# Designing a nanobody against a Desulfovibrio SPOR domain

Target, a SPOR domain-containing protein from Desulfovibrio: MINICGTFHVHIGTFACPKEAQKLASTLVQQGFSASNPAPIHRNGHALWTVRVGSYPNIRQARSVSSSLAEQHPDVRIKPAI

Starting nanobody (VHH): EVQLVESGGGLVQAGDSLRLSCTASGRIPSTDAMAWFRQAPGKEREFVSVILEFIDRTDYADSVRGRFSISADSAKNTVYLQMNSLKPEDTAVYYCAVAEVDMEKNVITEEGLKHWGQGTQVTVSS

In silico complex, binder last:
Amino acid sequence: MINICGTFHVHIGTFACPKEAQKLASTLVQQGFSASNPAPIHRNGHALWTVRVGSYPNIRQARSVSSSLAEQHPDVRIKPAI
Amino acid sequence: EVQLVESGGGLVQAGDSLRLSCTASGRIPSTDAMAWFRQAPGKEREFVSVILEFIDRTDYADSVRGRFSISADSAKNTVYLQMNSLKPEDTAVYYCAVAEVDMEKNVITEEGLKHWGQGTQVTVSS
Repeated sequence: MINICGTFHVHIGTFACPKEAQKLASTLVQQGFSASNPAPIHRNGHALWTVRVGSYPNIRQARSVSSSLAEQHPDVRIKPAI
Repeated sequence: EVQLVESGGGLVQAGDSLRLSCTASGRIPSTDAMAWFRQAPGKEREFVSVILEFIDRTDYADSVRGRFSISADSAKNTVYLQMNSLKPEDTAVYYCAVAEVDMEKNVITEEGLKHWGQGTQVTVSS
């Protein structure tokens, strides 16, 4: 038996503009998703902002949310929560 | 209907590196995991490493953590196991497997291990 420990969240996208990322996060909250404030990352010397939903306790819940968002956000991915 | 073929095994010296490949002939659901197991003579088959690409997750048995690295090339339908700093106790037949994930409980069980390769021998001399 192999355990896949931890929780999961659904990544919506990565944006260069923090205001655009925040607007999307706010829209997701208005739609009933548990979006958090966009998280900063650094890639190739640039600050970027990730928009995500979660966290979820199991893969099935994360997959259900990912599927419901996939039409509007085709690049959604499930990732382990840090 | 899915066939898994391992390659890259051989005889090496302690401290050497070796890379195993596992190529699938056929479609593997994107939600399935790919795993490596090994079996030394007279011992039970043991878990080595797993990759779950759809959730961007890899994991390792404690005995290989930091020395082995699993990766995938979806375009080639292939999973790799990079084995560094090899030790005589790593001597075994290495098997590739496809596993169904219980997404509610976040586990892979023995029942979930659906397809196995034929194995490739890795021998590490001191």

Residues are numbered sequentially along each chain, without an antibody numbering scheme. All structures here are predictions, and every binding outcome is computed from them, not measured.

## The site

The target presents its N-terminal segment (Met1 to Phe8), a loop and helix (Pro57 to Arg63), and a strand (Ile78 to Pro80). In the starting binder, CDR3 residues Ile108 and Asn106 pair backbone to backbone with target Ile2 and Ile4, while Met103 and Glu104 meet target Arg60. CDR2 covers target Ile4, Ile59 and Ile78, and framework Phe47 rests on target Ile2.

## Arg57Tyr + Glu104Asp

This variant is predicted to improve binding and becomes the running best. In CDR2, Tyr57 keeps arginine's contact with target Ile4, adds one with Pro80, and hydrogen-bonds to the backbone of Asn3 instead of Cys5. The shorter Asp104 in CDR3 retains the salt bridge to target Arg60. An aromatic ring plausibly suits the nonpolar Ile4 and Pro80, though this pair of changes cannot apportion the credit.

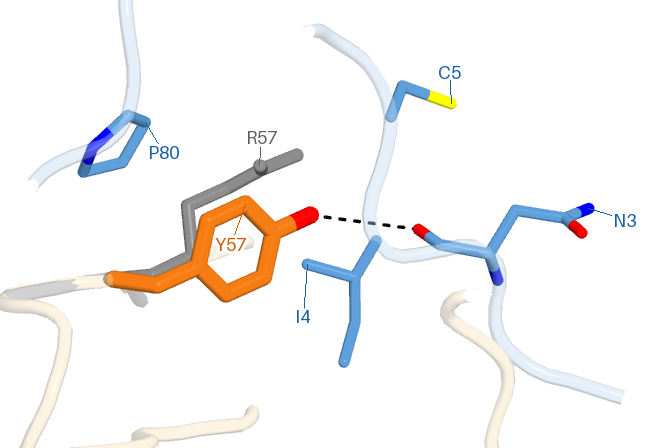
Arg57Tyr beside target Asn3, Ile4, Cys5 and Pro80, with the old side chain gray, the new one orange and target residues blue. Each close-up shows one of several predicted models, with close polar atoms joined by dashes; a bond that most other predictions lack is treated as absent in the text.

## Ile55Val

Predicted affinity increases, and Val55 is carried forward. Although smaller, this CDR2 valine still contacts target Phe8, Ile59 and Ile78. Binder Phe54 now reaches target Arg63 and Tyr57 bonds to the Cys5 backbone, while polar contacts with target Arg77 disappear. The smaller side chain may let the loop settle more comfortably.

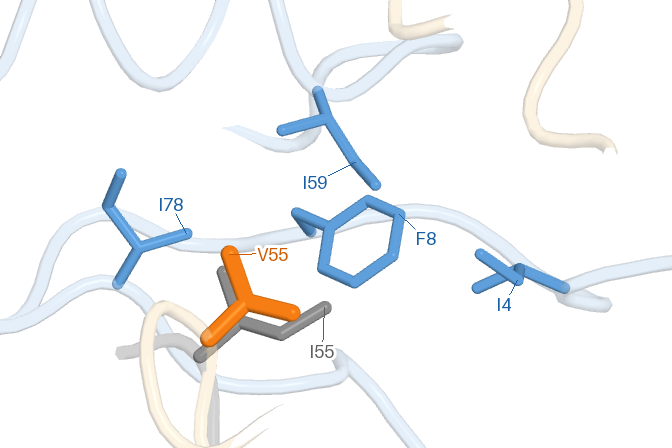
Ile55Val with target Ile4, Phe8, Ile59 and Ile78.

## Phe54Gln + Val55Trp + Tyr57Thr + Asn106Leu

This variant is predicted to bind far worse, with no reliable placement on the target. CDR2 loses the rings at 54 and 57 and gains bulk at 55. In CDR3, leucine cannot reproduce the side-chain hydrogen bonds from Asn106 to the backbone of target Pro57 and Ile59. Any of these changes could be responsible.

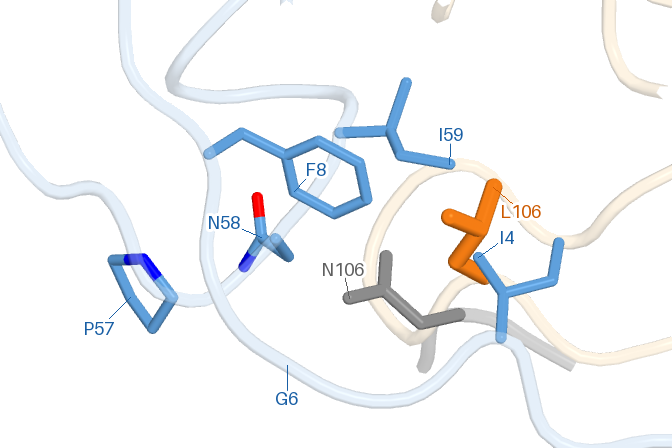
Asn106Leu laid onto the earlier design's pose, with target Ile4, Phe8 and Pro57 to Ile59.

## Asn106Asp

Predicted binding is essentially unchanged, so Asn106 stays. Aspartate preserves the backbone pairing with target Ile4 and the hydrogen bond to the Ile59 backbone, but gives up the Pro57 bond and the packing against Ile4. Its similar shape and ability to accept a hydrogen bond probably explain the tolerance.

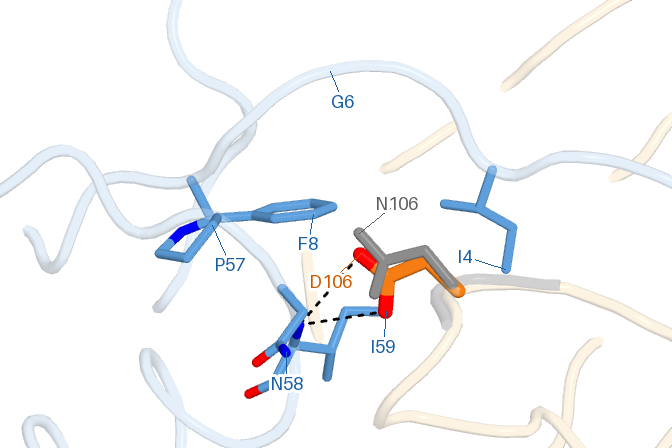
Asn106Asp with target Ile4, Gly6, Phe8 and Pro57 to Ile59.

## Met103Glu

The prediction puts this variant about level with the running best, which keeps Met103. Glutamate maintains the backbone hydrogen bonds and packing with target Ile59 and Arg60, and adds a salt bridge to Arg63. An extra ion pair need not help, perhaps because charged groups must shed water to form it.

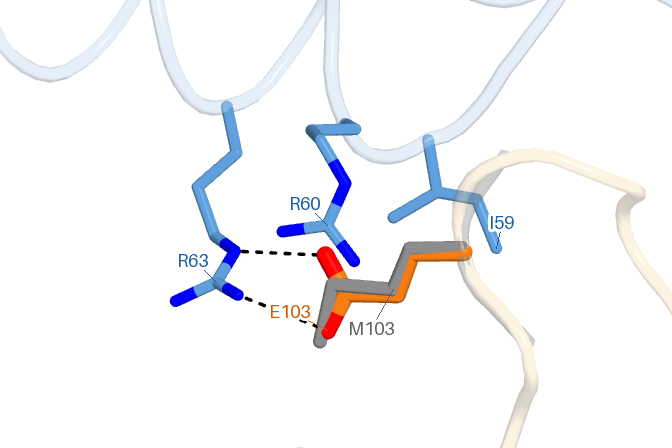
Met103Glu with target Ile59, Arg60 and Arg63.

## Phe54Ile + Val55Leu + Met103Gln + Asn106Glu

The combination is computed to be strongly unfavorable and yields no trustworthy complex. Glutamate at 106 is longer than the tolerated aspartate and may overshoot the target's Ile59 backbone. The CDR2 side chains facing target Ile59 and Ile78 are also reshaped, so the cause remains open.

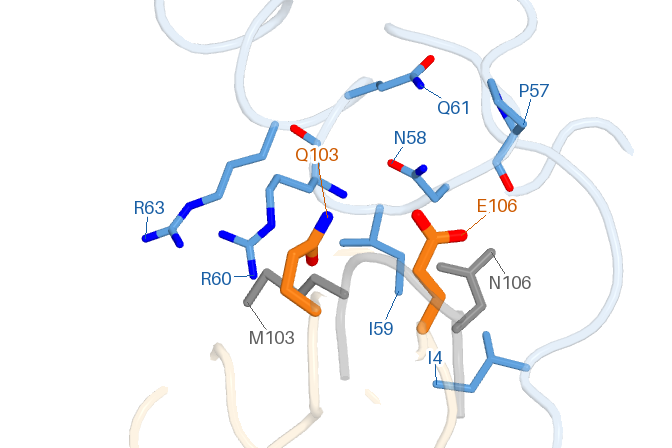
Asn106Glu and Met103Gln laid onto the earlier design's pose, with target Ile4, Pro57 to Gln61, and Arg63.

## Asp104His + Asn106Ser

Predicted affinity decreases sharply, and the binder's position becomes uncertain. Histidine removes the negative charge that pairs with target Arg60, and serine may be too short for the hydrogen bonds that asparagine makes. Both changes affect how CDR3 holds the start of the target helix, and their effects cannot be separated.

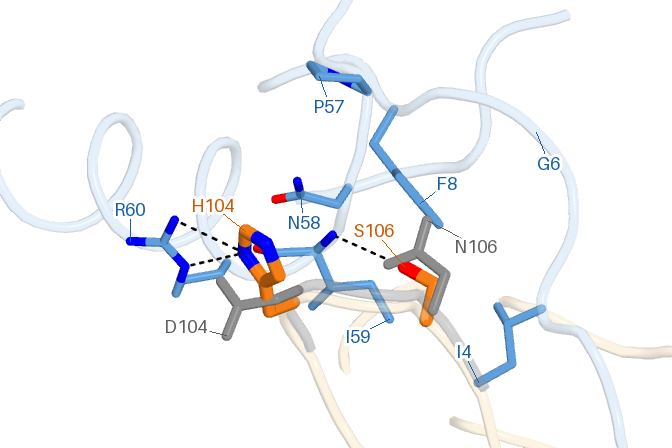
Asn106Ser and Asp104His with target Ile4, Phe8 and Pro57 to Arg60.

## Leu52Gly

This substitution is predicted to impair binding. Leu52 in CDR2 only grazes target Ile4 and Ile59, and glycine makes no persistent contact. Binder Asp56 gains contacts with target Ile78 and Lys79, but Phe54 leaves target Ile59 and Tyr57 loses its Cys5 bond. The side chain at 52 probably supports the loop's shape.

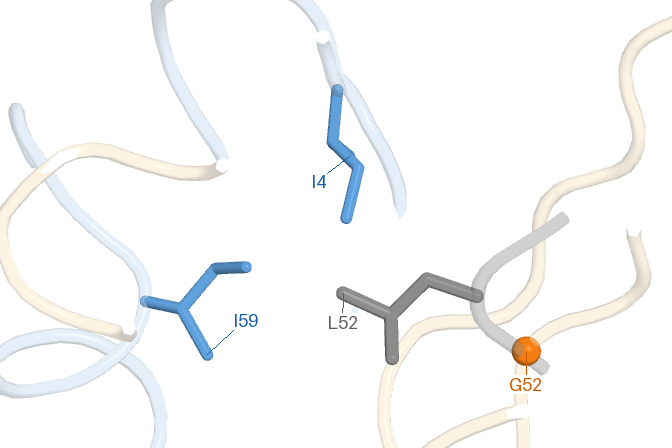
Leu52Gly with target Ile4 and Ile59.

## Asp56Thr + Met103Ala + Asp104Glu + Ile108Val

The variant comes out behind in the prediction. Thr56 turns a marginal CDR2 contact into hydrogen bonds with target Arg77 and Ile78 and packing against Lys79, while the CDR3 positions keep their partners. These contacts do not explain the decline, although the smaller Ala103 and Val108 may bury less surface.

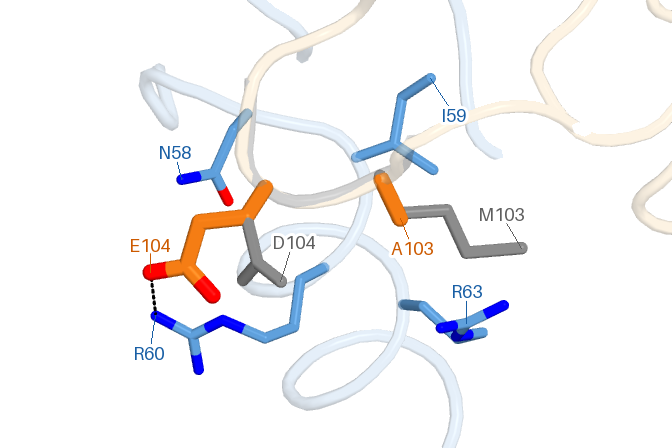
Met103Ala and Asp104Glu with target Asn58, Ile59, Arg60 and Arg63.

## Val50Ile + Val55Ile + Tyr57Phe + Asn106Gly

These substitutions are predicted to impair binding severely, leaving no dependable binding mode. The CDR2 changes look conservative, but they enlarge positions 50 and 55 and remove the hydroxyl with which Tyr57 can bond to target Cys5. Glycine deletes the whole side chain at 106, a plausible but unisolated cause.

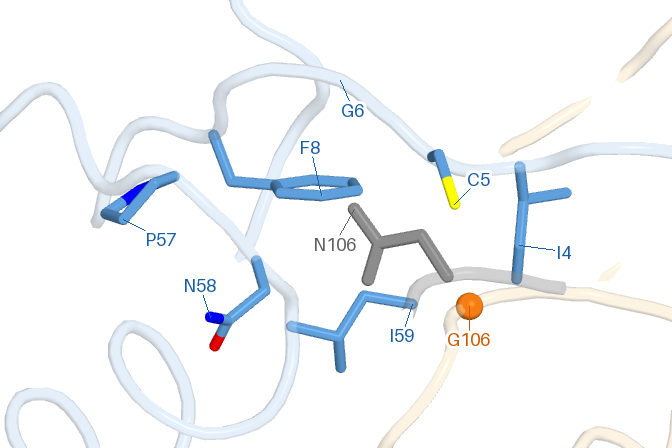
Asn106Gly with target Ile4 to Gly6, Phe8 and Pro57 to Ile59.

## Asp56Glu + Tyr57Pro

The pair falls far behind in the prediction, and no convincing complex emerges. Binder Asp56 lies only loosely against the target, whereas Tyr57 engages target Ile4, Cys5 and Pro80. Proline is the likelier cause, since it removes the phenol ring and constrains the backbone.

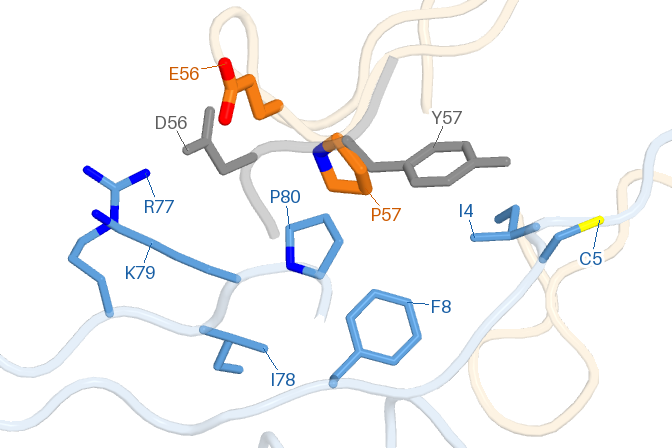
Tyr57Pro and Asp56Glu laid onto the earlier design's pose, with target Ile4, Cys5, Phe8 and Arg77 to Pro80.

## Val55Ile + Asp56Met + Asp104Ser + Asn106Trp

This variant is predicted to bind much worse and cannot be placed with confidence. Ser104 cannot form the salt bridge to target Arg60, and tryptophan is probably too bulky for the space Asn106 occupies among target Ile4, Asn58 and Ile59. The CDR2 changes may also contribute.

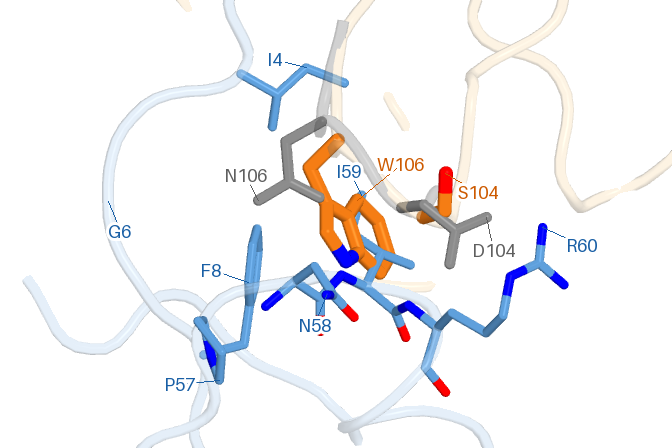
Asn106Trp and Asp104Ser laid onto the earlier design's pose, with target Ile4, Phe8 and Pro57 to Arg60.

## Leu52Ile

The substitution is computed to be favorable and joins the running best. Isoleucine sits against target Ile4, which leucine only brushes. Binder Met103 gains contact with target Arg63, although Phe54 loses Arg63 and Ile78, and Val101 loses Ile4. Together with the glycine result, this suggests that position 52 needs hydrophobic bulk, with branching near the backbone fitting better.

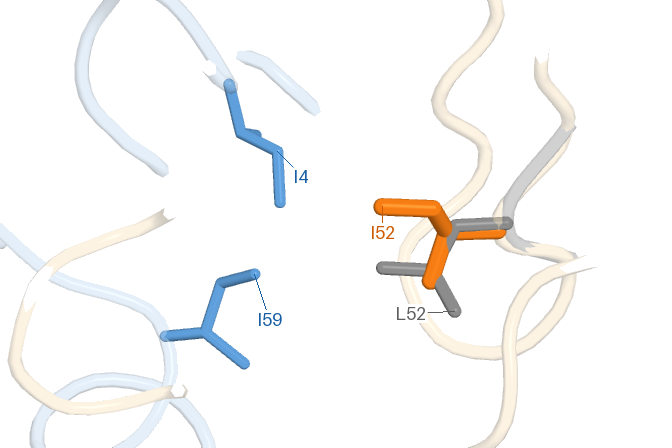
Leu52Ile with target Ile4 and Ile59.

## Thr31Asp + Glu53Arg + Met103Glu + Leu113Ile

This variant comes out ahead in the prediction, and all its substitutions are kept. In CDR1, Asp31 forms a salt bridge with target Arg63, which threonine scarcely reaches. Glu103 pairs with target Arg60 and Arg63, and Phe54 shifts from Ile59 back to Arg63 and Ile78. Positions 53 and 113 make no lasting target contact before or after. Charge complementarity is a reasonable explanation, but Met103Glu alone is neutral in the earlier background, so no single substitution earns the credit.

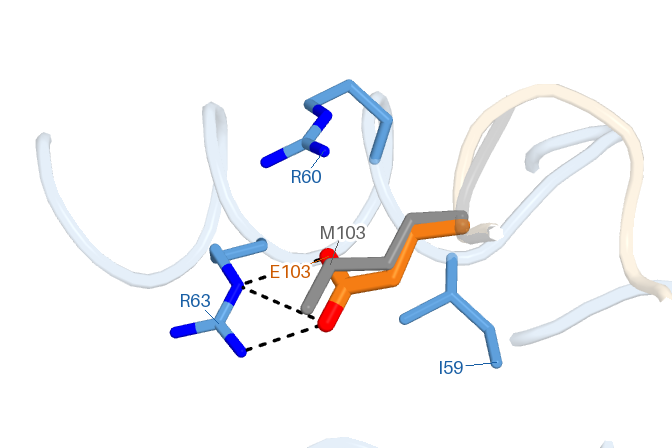
Met103Glu with target Ile59, Arg60 and Arg63.

## Val55Ile + Asp56Glu + Tyr57Ser + Asp59Glu

Predicted affinity decreases with this CDR2 combination. Ile55 keeps valine's partners and Glu56 meets target Lys79, but Ser57 hardly reaches target Ile4 and Pro80. Binder Glu59 takes over the Cys5 backbone bond and contacts Ile4, while Asn106 and Ile108 lose their packing against Ile4. Replacing the hydrogen bond may not compensate for losing the ring, though the return to Ile55 could also cost something.

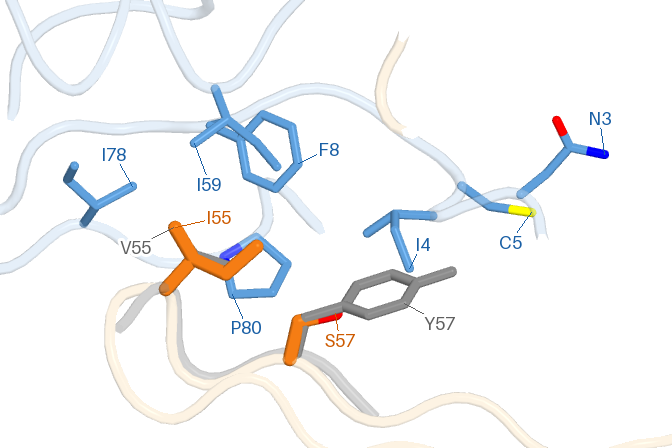
Val55Ile and Tyr57Ser with target Asn3 to Cys5, Phe8, Ile59, Ile78 and Pro80.

## Tyr57Arg

Restoring the original arginine is computed to be highly unfavorable, so Tyr57 stays. Arg57 still contacts target Ile4 and Pro80 and bonds to the Cys5 backbone, so the contacts do not explain the drop. A flexible, charged side chain may pay more than a ring to occupy this nonpolar patch. This isolated change supports a role for tyrosine in the first variant's gain.

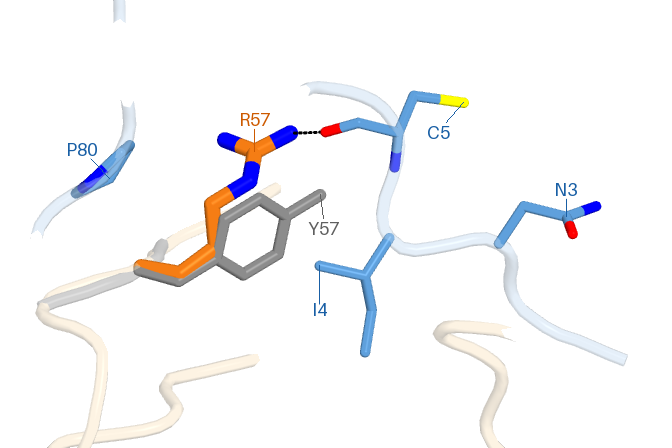
Tyr57Arg with target Asn3, Ile4, Cys5 and Pro80.

## The final design

The overall best carries Thr31Asp + Leu52Ile + Glu53Arg + Ile55Val + Arg57Tyr + Met103Glu + Glu104Asp + Leu113Ile. It is predicted to bind far better than the start, with a confidently modelled interface.

Final sequence: EVQLVESGGGLVQAGDSLRLSCTASGRIPSDDAMAWFRQAPGKEREFVSVIIRFVDYTDYADSVRGRFSISADSAKNTVYLQMNSLKPEDTAVYYCAVAEVDEDKNVITEEGIKHWGQGTQVTVSS

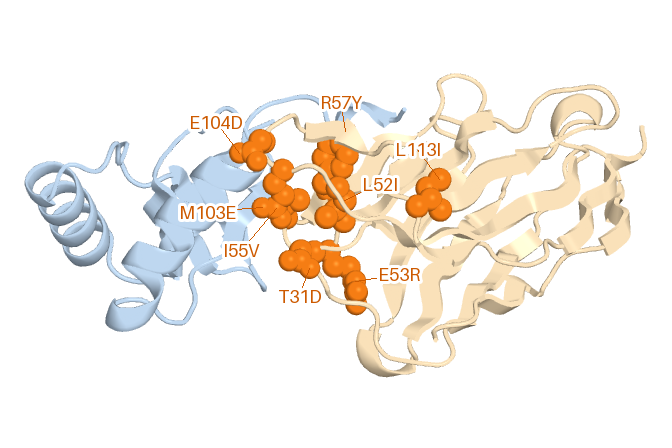
The final complex, with the target pale blue, the binder pale orange and side chains that differ from the start as orange spheres.

## What this target wants

On the target's nonpolar surface, the predictions favor a closely fitted CDR2: Ile52 against Ile4, the compact Val55 against Phe8, Ile59 and Ile78, and Tyr57 across Ile4 and Pro80. Each preference is supported by a single substitution.

In CDR3, they favor retaining the backbone hydrogen bonds from binder positions 103, 106 and 108, with asparagine or aspartate at 106. Acidic side chains at 31, 103 and 104 complement target Arg60 and Arg63, although their individual benefits are not established.

The predictions argue against glycine at 52, isoleucine at 55 and arginine at 57. Every variant with another residue type at 106, or without an acid at 104, is also predicted to bind far worse, though always alongside other substitutions.